User: The target is RNA polymerase sigma factor SigM from Ruminococcus.

Target sequence: MPFEEFYRQNFKTVYGFLIKLCKNSDLAEELTAETFLKAFEHYKSYNKKYKPSTWLCAIAKNEYLKYLRKQKKIDGFDNAEIADISNLEEKLSDKDTALRIHKYLHILDEPYREVFILKVFAELSYKEIAEIFSKKETWVRVTYYRAKVKLLERLGDDNE

Starting minibinder: MTEEDRQSVLRIMRDAKEIASPRDARYLAKAIRYVEDNPEASGREVAKQVTIFNMFGSPLLARVRVQVMEVLL

Backbone model:
């Protein structure tokens, strides 16, 4: 499939994903553009085993996380951790992985554990969680991101 | 961005503008002006801005964006 057609078929899906994530149309537009620039650069190596939407939204999530790192430096945060985060929610659908994540949630420090539980299992919005904690939405987004990083580190350690 | 690449991008957009609808021509004019005004911008930054100017545009604008990516990336 030519990249022009691939772009046309998928840009609304990517934009829709990013607008829900960012809740800021200007940022969502910028990250959508970055996503398709990355997709263009890697299109020859795209594994057609994956749906276009799955591949593109993984890139989009990574670009969003890179943006968050640039806007708010997080102590102890590095680029390798960003690359692994995009798949955590998908990994939770696997029963064996879900059981291991619940184990690691048990030992996760607050506020990371509670924010993760509220976001993933209670399905609260970032705004609702921010109200519960009396914090800004940006604090919640960063805290949830760090919770995912910490859980992925535990899952990575078990597999190594 | 090289001057050769800048001129190639400008030619692509100007050619498309000549056959574009009035709406598409307005977006192309904005993109052309950006490229004219930013000769020192990186190819990647230019490709990003051209994409942003009309992300939801017609098939013509989608083709132009990919042609610009082909030159600059």
């Amino acid at each position: 499939m030519p990249f022009e057609e691939f772009y046309r078929q998928n840009f609304k899906t990517v934009y829709g994903f990013l607008i829900k994530l960012c809740k800021n149309s200007d940022l969502a537009e910028e990250l959508t553009a970055e996503t398709f620039l990355k997709a263009f650069e890697h299109y020859k190596s795209y594994n057609k085993k994956y749906k276009p939407s799955t591949w593109l939204c993984a890139i989009a999530k990574n670009e969003y996380l890179k943006y968050l790192r640039k806007q708010k430096k997080i102590d102890g945060f590095d680029n390798a951790e960003i690359a692994d985060i995009s798949n955590l929610e998908e990994k939770l659908s696997d029963k064996d992985t879900a059981l291991r994540i619940h184990k690691y949630l048990h030992i996760l420090d607050e506020p990371y554990r509670e924010v993760f539980i509220l976001k993933v299992f209670a399905e609260l919005s970032y705004k609702e969680i921010a109200e519960i904690f009396s914090k800004k939405e940006t604090w919640v987004r960063v805290t949830y991101y760090r919770a995912k990083v910490k859980l992925l580190e535990r899952l990575g350690d078990d597999n190594e | 961005m090289t001057e050769e690449d800048r001129q190639s991008v400008l030619r692509i957009m100007r050619d498309a503008k000549e056959i574009a609808s009035p709406r598409d021509a307005r977006y192309l004019a904005k993109a052309i002006r950006y490229v004219e005004d930013n000769p020192e911008a990186s190819g990647r930054e230019v490709a990003k801005q051209v994409t942003i100017f009309n992300m939801f545009g017609s098939p013509l604008l989608a083709r132009v964006r990919v042609q610009v990516m082909e030159v600059l990336l």

All structures and outcomes here are computed predictions, with no binding measurements behind them. What does the binder substitution Phe56His do?

Advisor: Phe56, in a loop, rests against target Phe11, Lys12 and Tyr15. Histidine is predicted to strengthen binding greatly and becomes the current lead. It keeps the Tyr15 contact and hydrogen-bonds to target Glu29, so a compact polar ring seems to suit this aromatic and acidic patch.

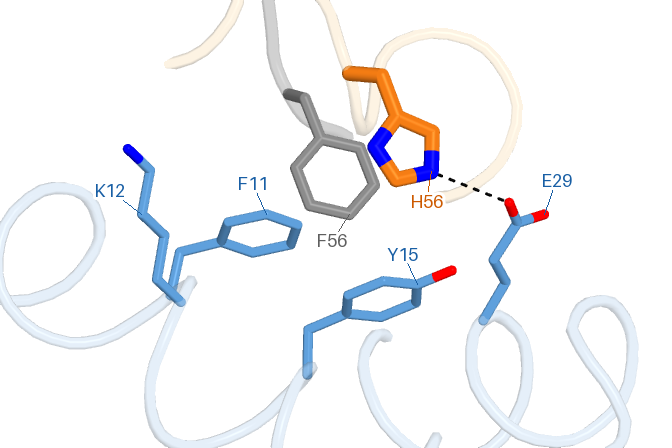
Phe56His beside target Phe11, Lys12, Tyr15 and Glu29, with the old side chain gray, the new one orange and target residues blue. Only one of the repeated predictions is pictured each time, with dashes for its possible hydrogen bonds; the text follows the consensus of the predictions, so the two can differ.

User: Building on that lead, what about Met69Thr?

Advisor: Met69, in helix 4, touches target Phe40. The variant scores far below the lead. Threonine still reaches Phe40, but its short, polar side chain probably covers this hydrophobic surface poorly.

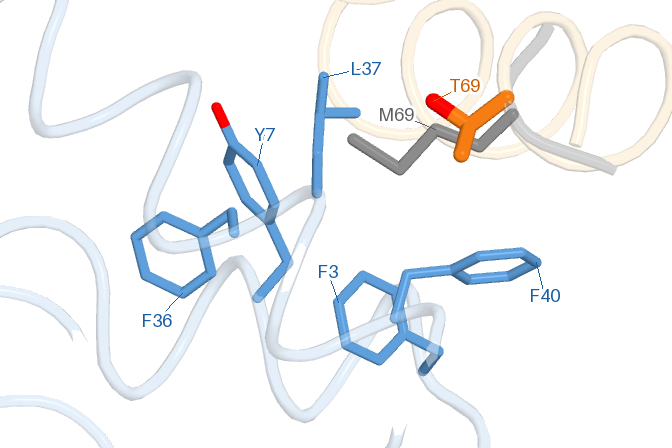
Met69Thr with target Phe3, Tyr7, Phe36, Leu37 and Phe40.

User: And Met13Leu?

Advisor: Met13, in helix 1, has no consistent target contact. Leucine comes out behind in the prediction. It also stays off the target, while binder His56 gains target Phe11 and binder Leu73 loses target Leu37, suggesting an indirect effect.

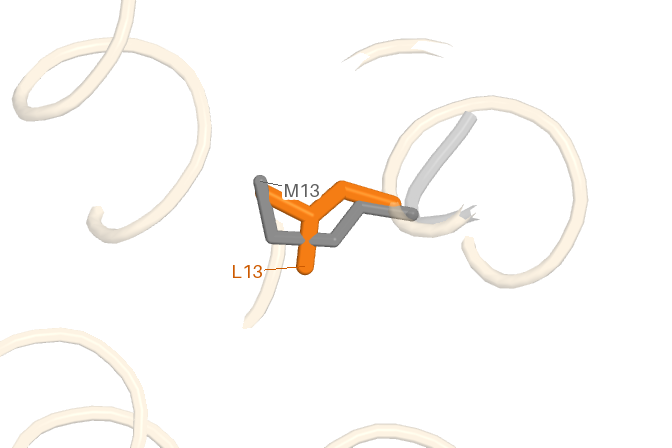
Met13Leu, with no target residue near enough to show.

User: How do Phe53Asp and Ser58Thr fare together?

Advisor: Neither Phe53 in helix 3 nor loop residue Ser58 steadily touches the target. The pair is predicted to destabilize the complex severely. Binder Lys48 gains a salt bridge to target Glu34, but binder His56 loses target Tyr15 and Glu29. Either substitution might be displacing the loop.

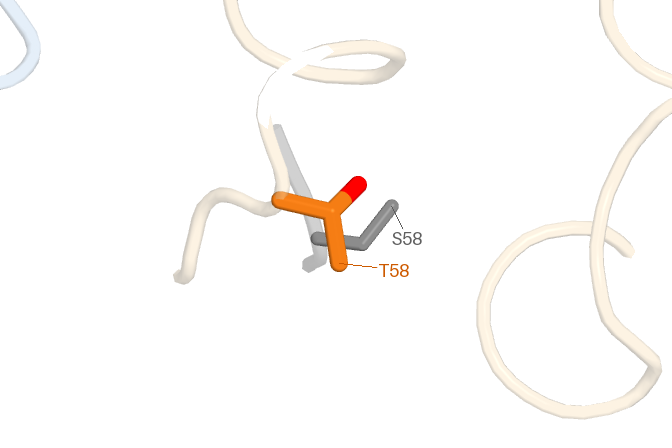
Ser58Thr, with no target residue close by.

User: What happens with Thr51Leu?

Advisor: Thr51, in helix 3, sits against target Ala33. Leucine is predicted to weaken binding. It additionally reaches target Tyr7 and Leu37, and binder Met69 gains contacts, yet binder Leu73 loses Leu37. The extra bulk may disturb the neighboring fit.

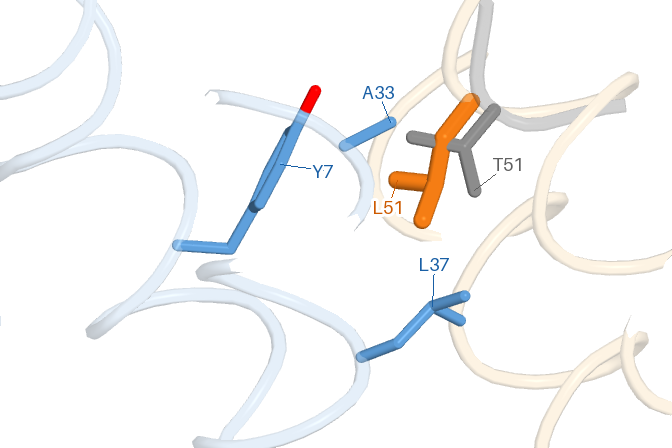
Thr51Leu among target Tyr7, Ala33 and Leu37.

User: And Leu73Gln?

Advisor: The binder's terminal Leu73 covers target Leu37 and Phe40. Glutamine scores far below the lead. The variant cannot be placed reliably, so its contacts are unknown, but an amide plausibly suits those hydrophobic partners poorly.

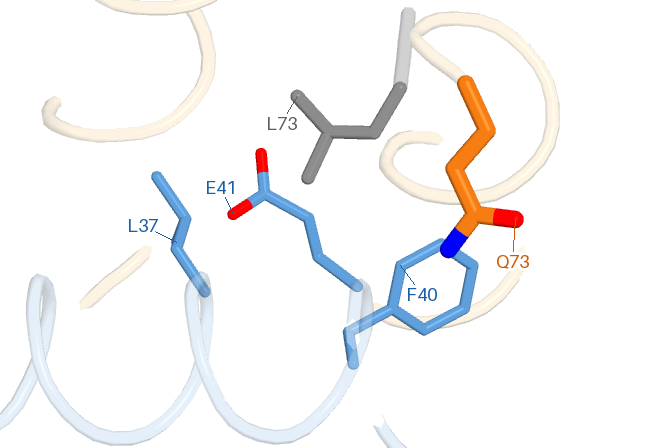
Leu73Gln overlaid on the earlier pose, near target Leu37, Phe40 and Glu41.

User: What about Tyr27Ser?

Advisor: Tyr27, in helix 2, makes no lasting target contact. This step is predicted to impair binding. Serine makes none either, and binder His56 gains target Phe11, so the contacts do not explain the result.

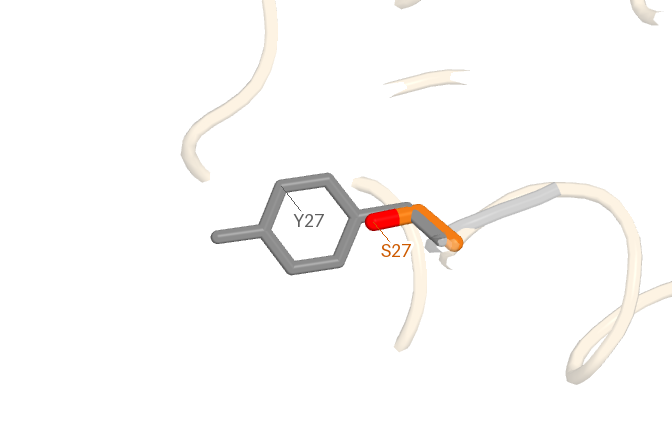
Tyr27Ser, with no target residue in range.

User: What does His56Ile do?

Advisor: His56 touches target Tyr15 and hydrogen-bonds to target Glu29. Isoleucine comes out far behind in the prediction. Its placement is uncertain, but it has neither a ring nor a side-chain hydrogen-bond donor, which likely matters here.

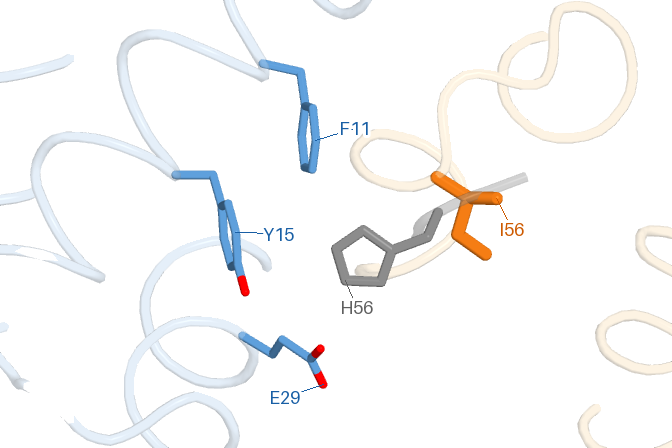
His56Ile overlaid on the earlier pose, beside target Phe11, Tyr15 and Glu29.

User: And Val66Arg?

Advisor: Val66, in helix 4, nestles against target Phe3 and Glu4. Arginine is predicted to weaken binding sharply. No dependable arrangement emerges; despite the nearby acid, a long, charged side chain may not fit.

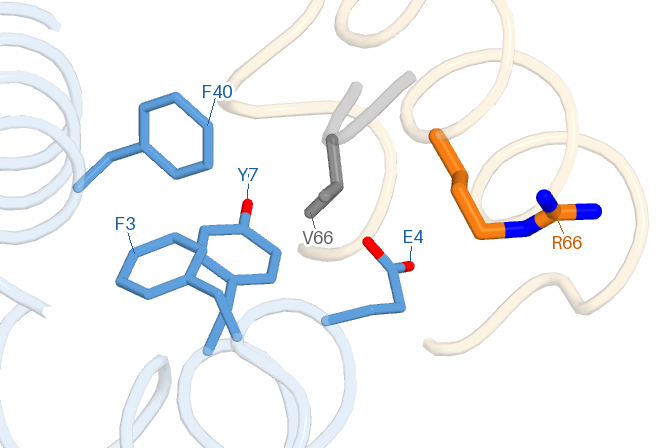
Val66Arg with target Phe3, Glu4, Tyr7 and Phe40.

User: How about Arg44Pro with His56Tyr?

Advisor: Arg44, in helix 3, forms salt bridges with target Glu34 and Glu41 and touches Leu37, near the target's like-charged Lys38. His56 engages target Tyr15 and Glu29. The pair scores far below the lead. Proline only grazes Leu37, tyrosine shifts to target Phe11, and contacts rearrange elsewhere. The lost salt bridges and hydrogen bond could both contribute.

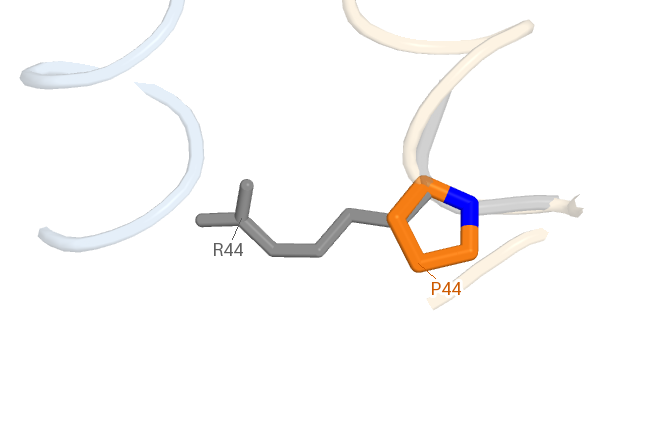
Arg44Pro, with the old binder overlaid on the new pose and no target residue nearby.

User: And Arg44Tyr with Arg63His?

Advisor: Arg44 has those same salt bridges, and Arg63, in helix 4, touches target Glu4. This step is predicted to destabilize the complex greatly. Tyrosine hydrogen-bonds to target Glu34 and Lys38, histidine does so to Glu4, and binder Ala62 loses target Arg8. Hydrogen bonds may be poor replacements for charge pairing, though neither substitution is isolated.

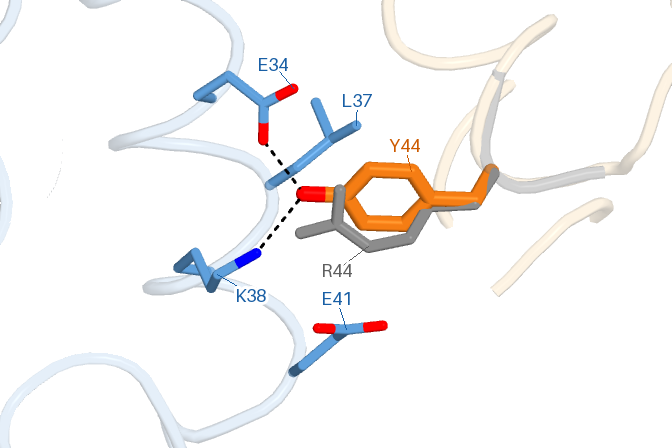
Arg44Tyr beside target Glu34, Leu37, Lys38 and Glu41.

User: What happens with Met55Arg?

Advisor: Met55, in helix 3, lies among target Phe11, Glu29, Thr32 and Ala33. Arginine is predicted to impair binding severely. It merely brushes target Tyr7 and Glu29, and binder His56 loses its partners. This site apparently prefers an uncharged, hydrophobic chain.

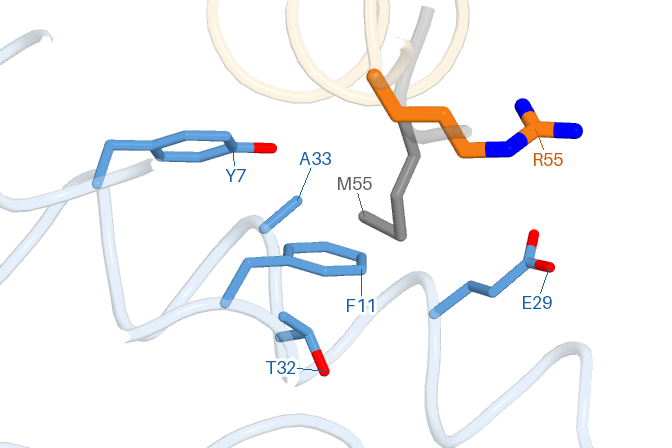
Met55Arg with target Tyr7, Phe11, Glu29, Thr32 and Ala33.

User: And Lys48Arg?

Advisor: Lys48, in helix 3, forms a salt bridge with target Glu30 and touches target Leu37. The variant scores level with the lead, which stays. Arginine keeps only Leu37, suggesting that this salt bridge contributes little.

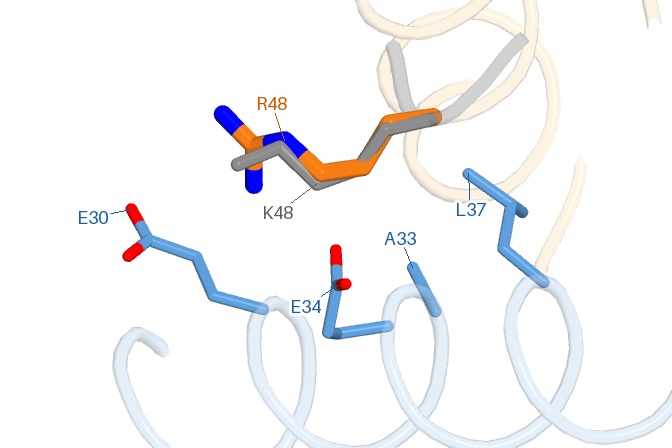
Lys48Arg near target Glu30, Ala33, Glu34 and Leu37.

User: What about Ala47Phe with Ala62Asn?

Advisor: Ala47, in helix 3, grazes target Leu37, while Ala62, in helix 4, meets target Arg8. The pair comes out far behind in the prediction. Crowding by either larger residue is possible, but the modelled complex is too uncertain to tell.

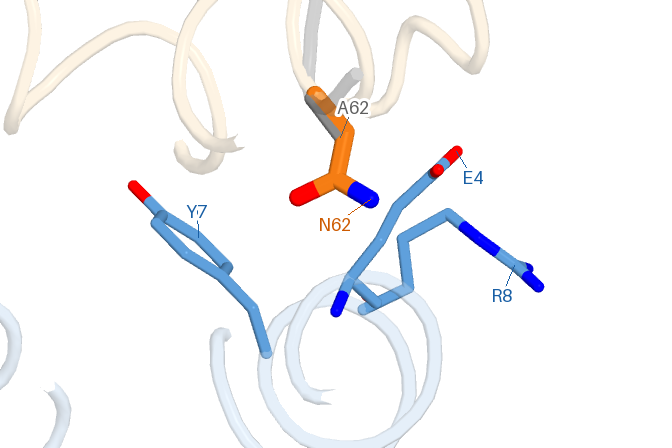
Ala62Asn overlaid on the earlier pose, near target Glu4, Tyr7 and Arg8.

User: And Met13Leu with Arg65Ile?

Advisor: Met13 has no steady target partner, while Arg65, in helix 4, touches and hydrogen-bonds to target Tyr7. The pair is predicted to improve binding greatly, and both substitutions join the current lead. Isoleucine rests against Tyr7 without the hydrogen bond, Leu13 stays off the target, and binder Met69 gains target Leu37. Since Met13Leu alone falls behind, Arg65Ile likely drives the gain, perhaps by giving the tyrosine ring a snug nonpolar neighbor.

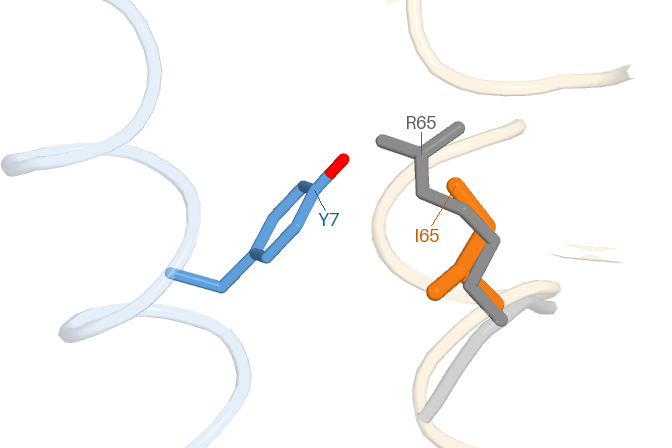
Arg65Ile beside target Tyr7.

User: What does Lys48Arg do on this lead?

Advisor: Here Lys48 pairs only with target Glu30. Predicted binding is again essentially unchanged, so lysine stays. Arginine retains the salt bridge and adds target Leu37, and the two basic residues look interchangeable.

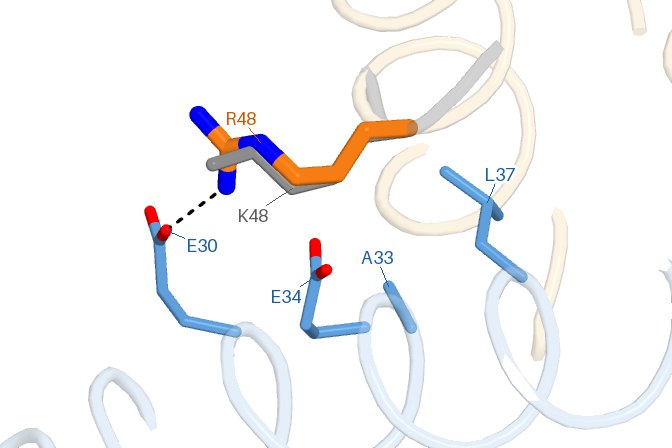
Lys48Arg with target Glu30, Ala33, Glu34 and Leu37.

User: And Ala62Asp?

Advisor: Ala62 now touches target Tyr7 and Arg8. Aspartate scores about the same and is not carried forward. It keeps Tyr7 and forms a salt bridge with Arg8, whose benefit may be offset by the cost of stripping water from the charges.

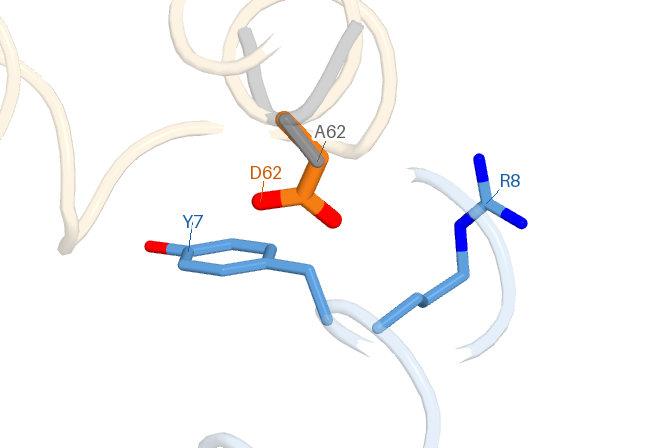
Ala62Asp beside target Tyr7 and Arg8.

User: Which design comes out best overall, and what does this target want from a binder?

Advisor: The best design carries Met13Leu, Phe56His and Arg65Ile. It scores far above the start, and its interface is confidently predicted.

Final sequence: MTEEDRQSVLRILRDAKEIASPRDARYLAKAIRYVEDNPEASGREVAKQVTIFNMHGSPLLARVIVQVMEVLL

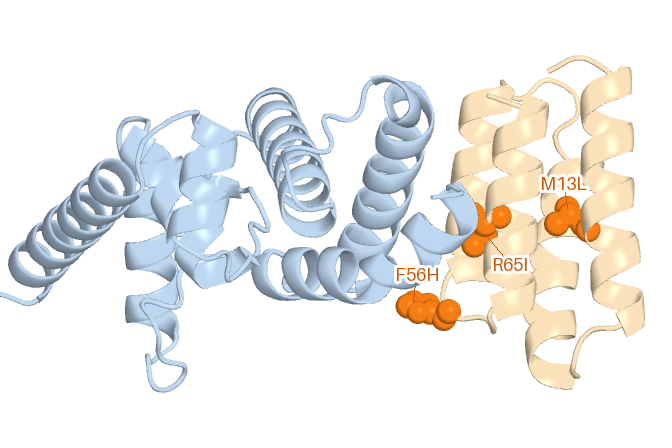
The final complex, with the target pale blue, the binder pale orange and the side chains from Met13Leu, Phe56His and Arg65Ile as orange spheres.

The predictions favor a largely hydrophobic face built on binder helices 3 and 4. Binder Met55 fits between target Phe11 and Ala33, Ile65 meets target Tyr7, Val66 meets target Phe3, and Met69 and Leu73 cover target Leu37 and Phe40. Around that face, they favor histidine at binder position 56, where it can both touch target Tyr15 and hydrogen-bond to target Glu29. Binder Arg44, paired with target Glu34 and Glu41, is probably worth keeping too, although it only ever changes alongside another residue. Binder position 48 accepts lysine or arginine, and position 62 alanine or aspartate.

They disfavor polar or charged replacements at binder positions 55, 66, 69 and 73, a bulkier leucine at 51, and changes that pull His56 from its partners. Residues away from the target, such as binder Tyr27, also deserve caution, and an added contact or salt bridge does not by itself mean stronger predicted binding.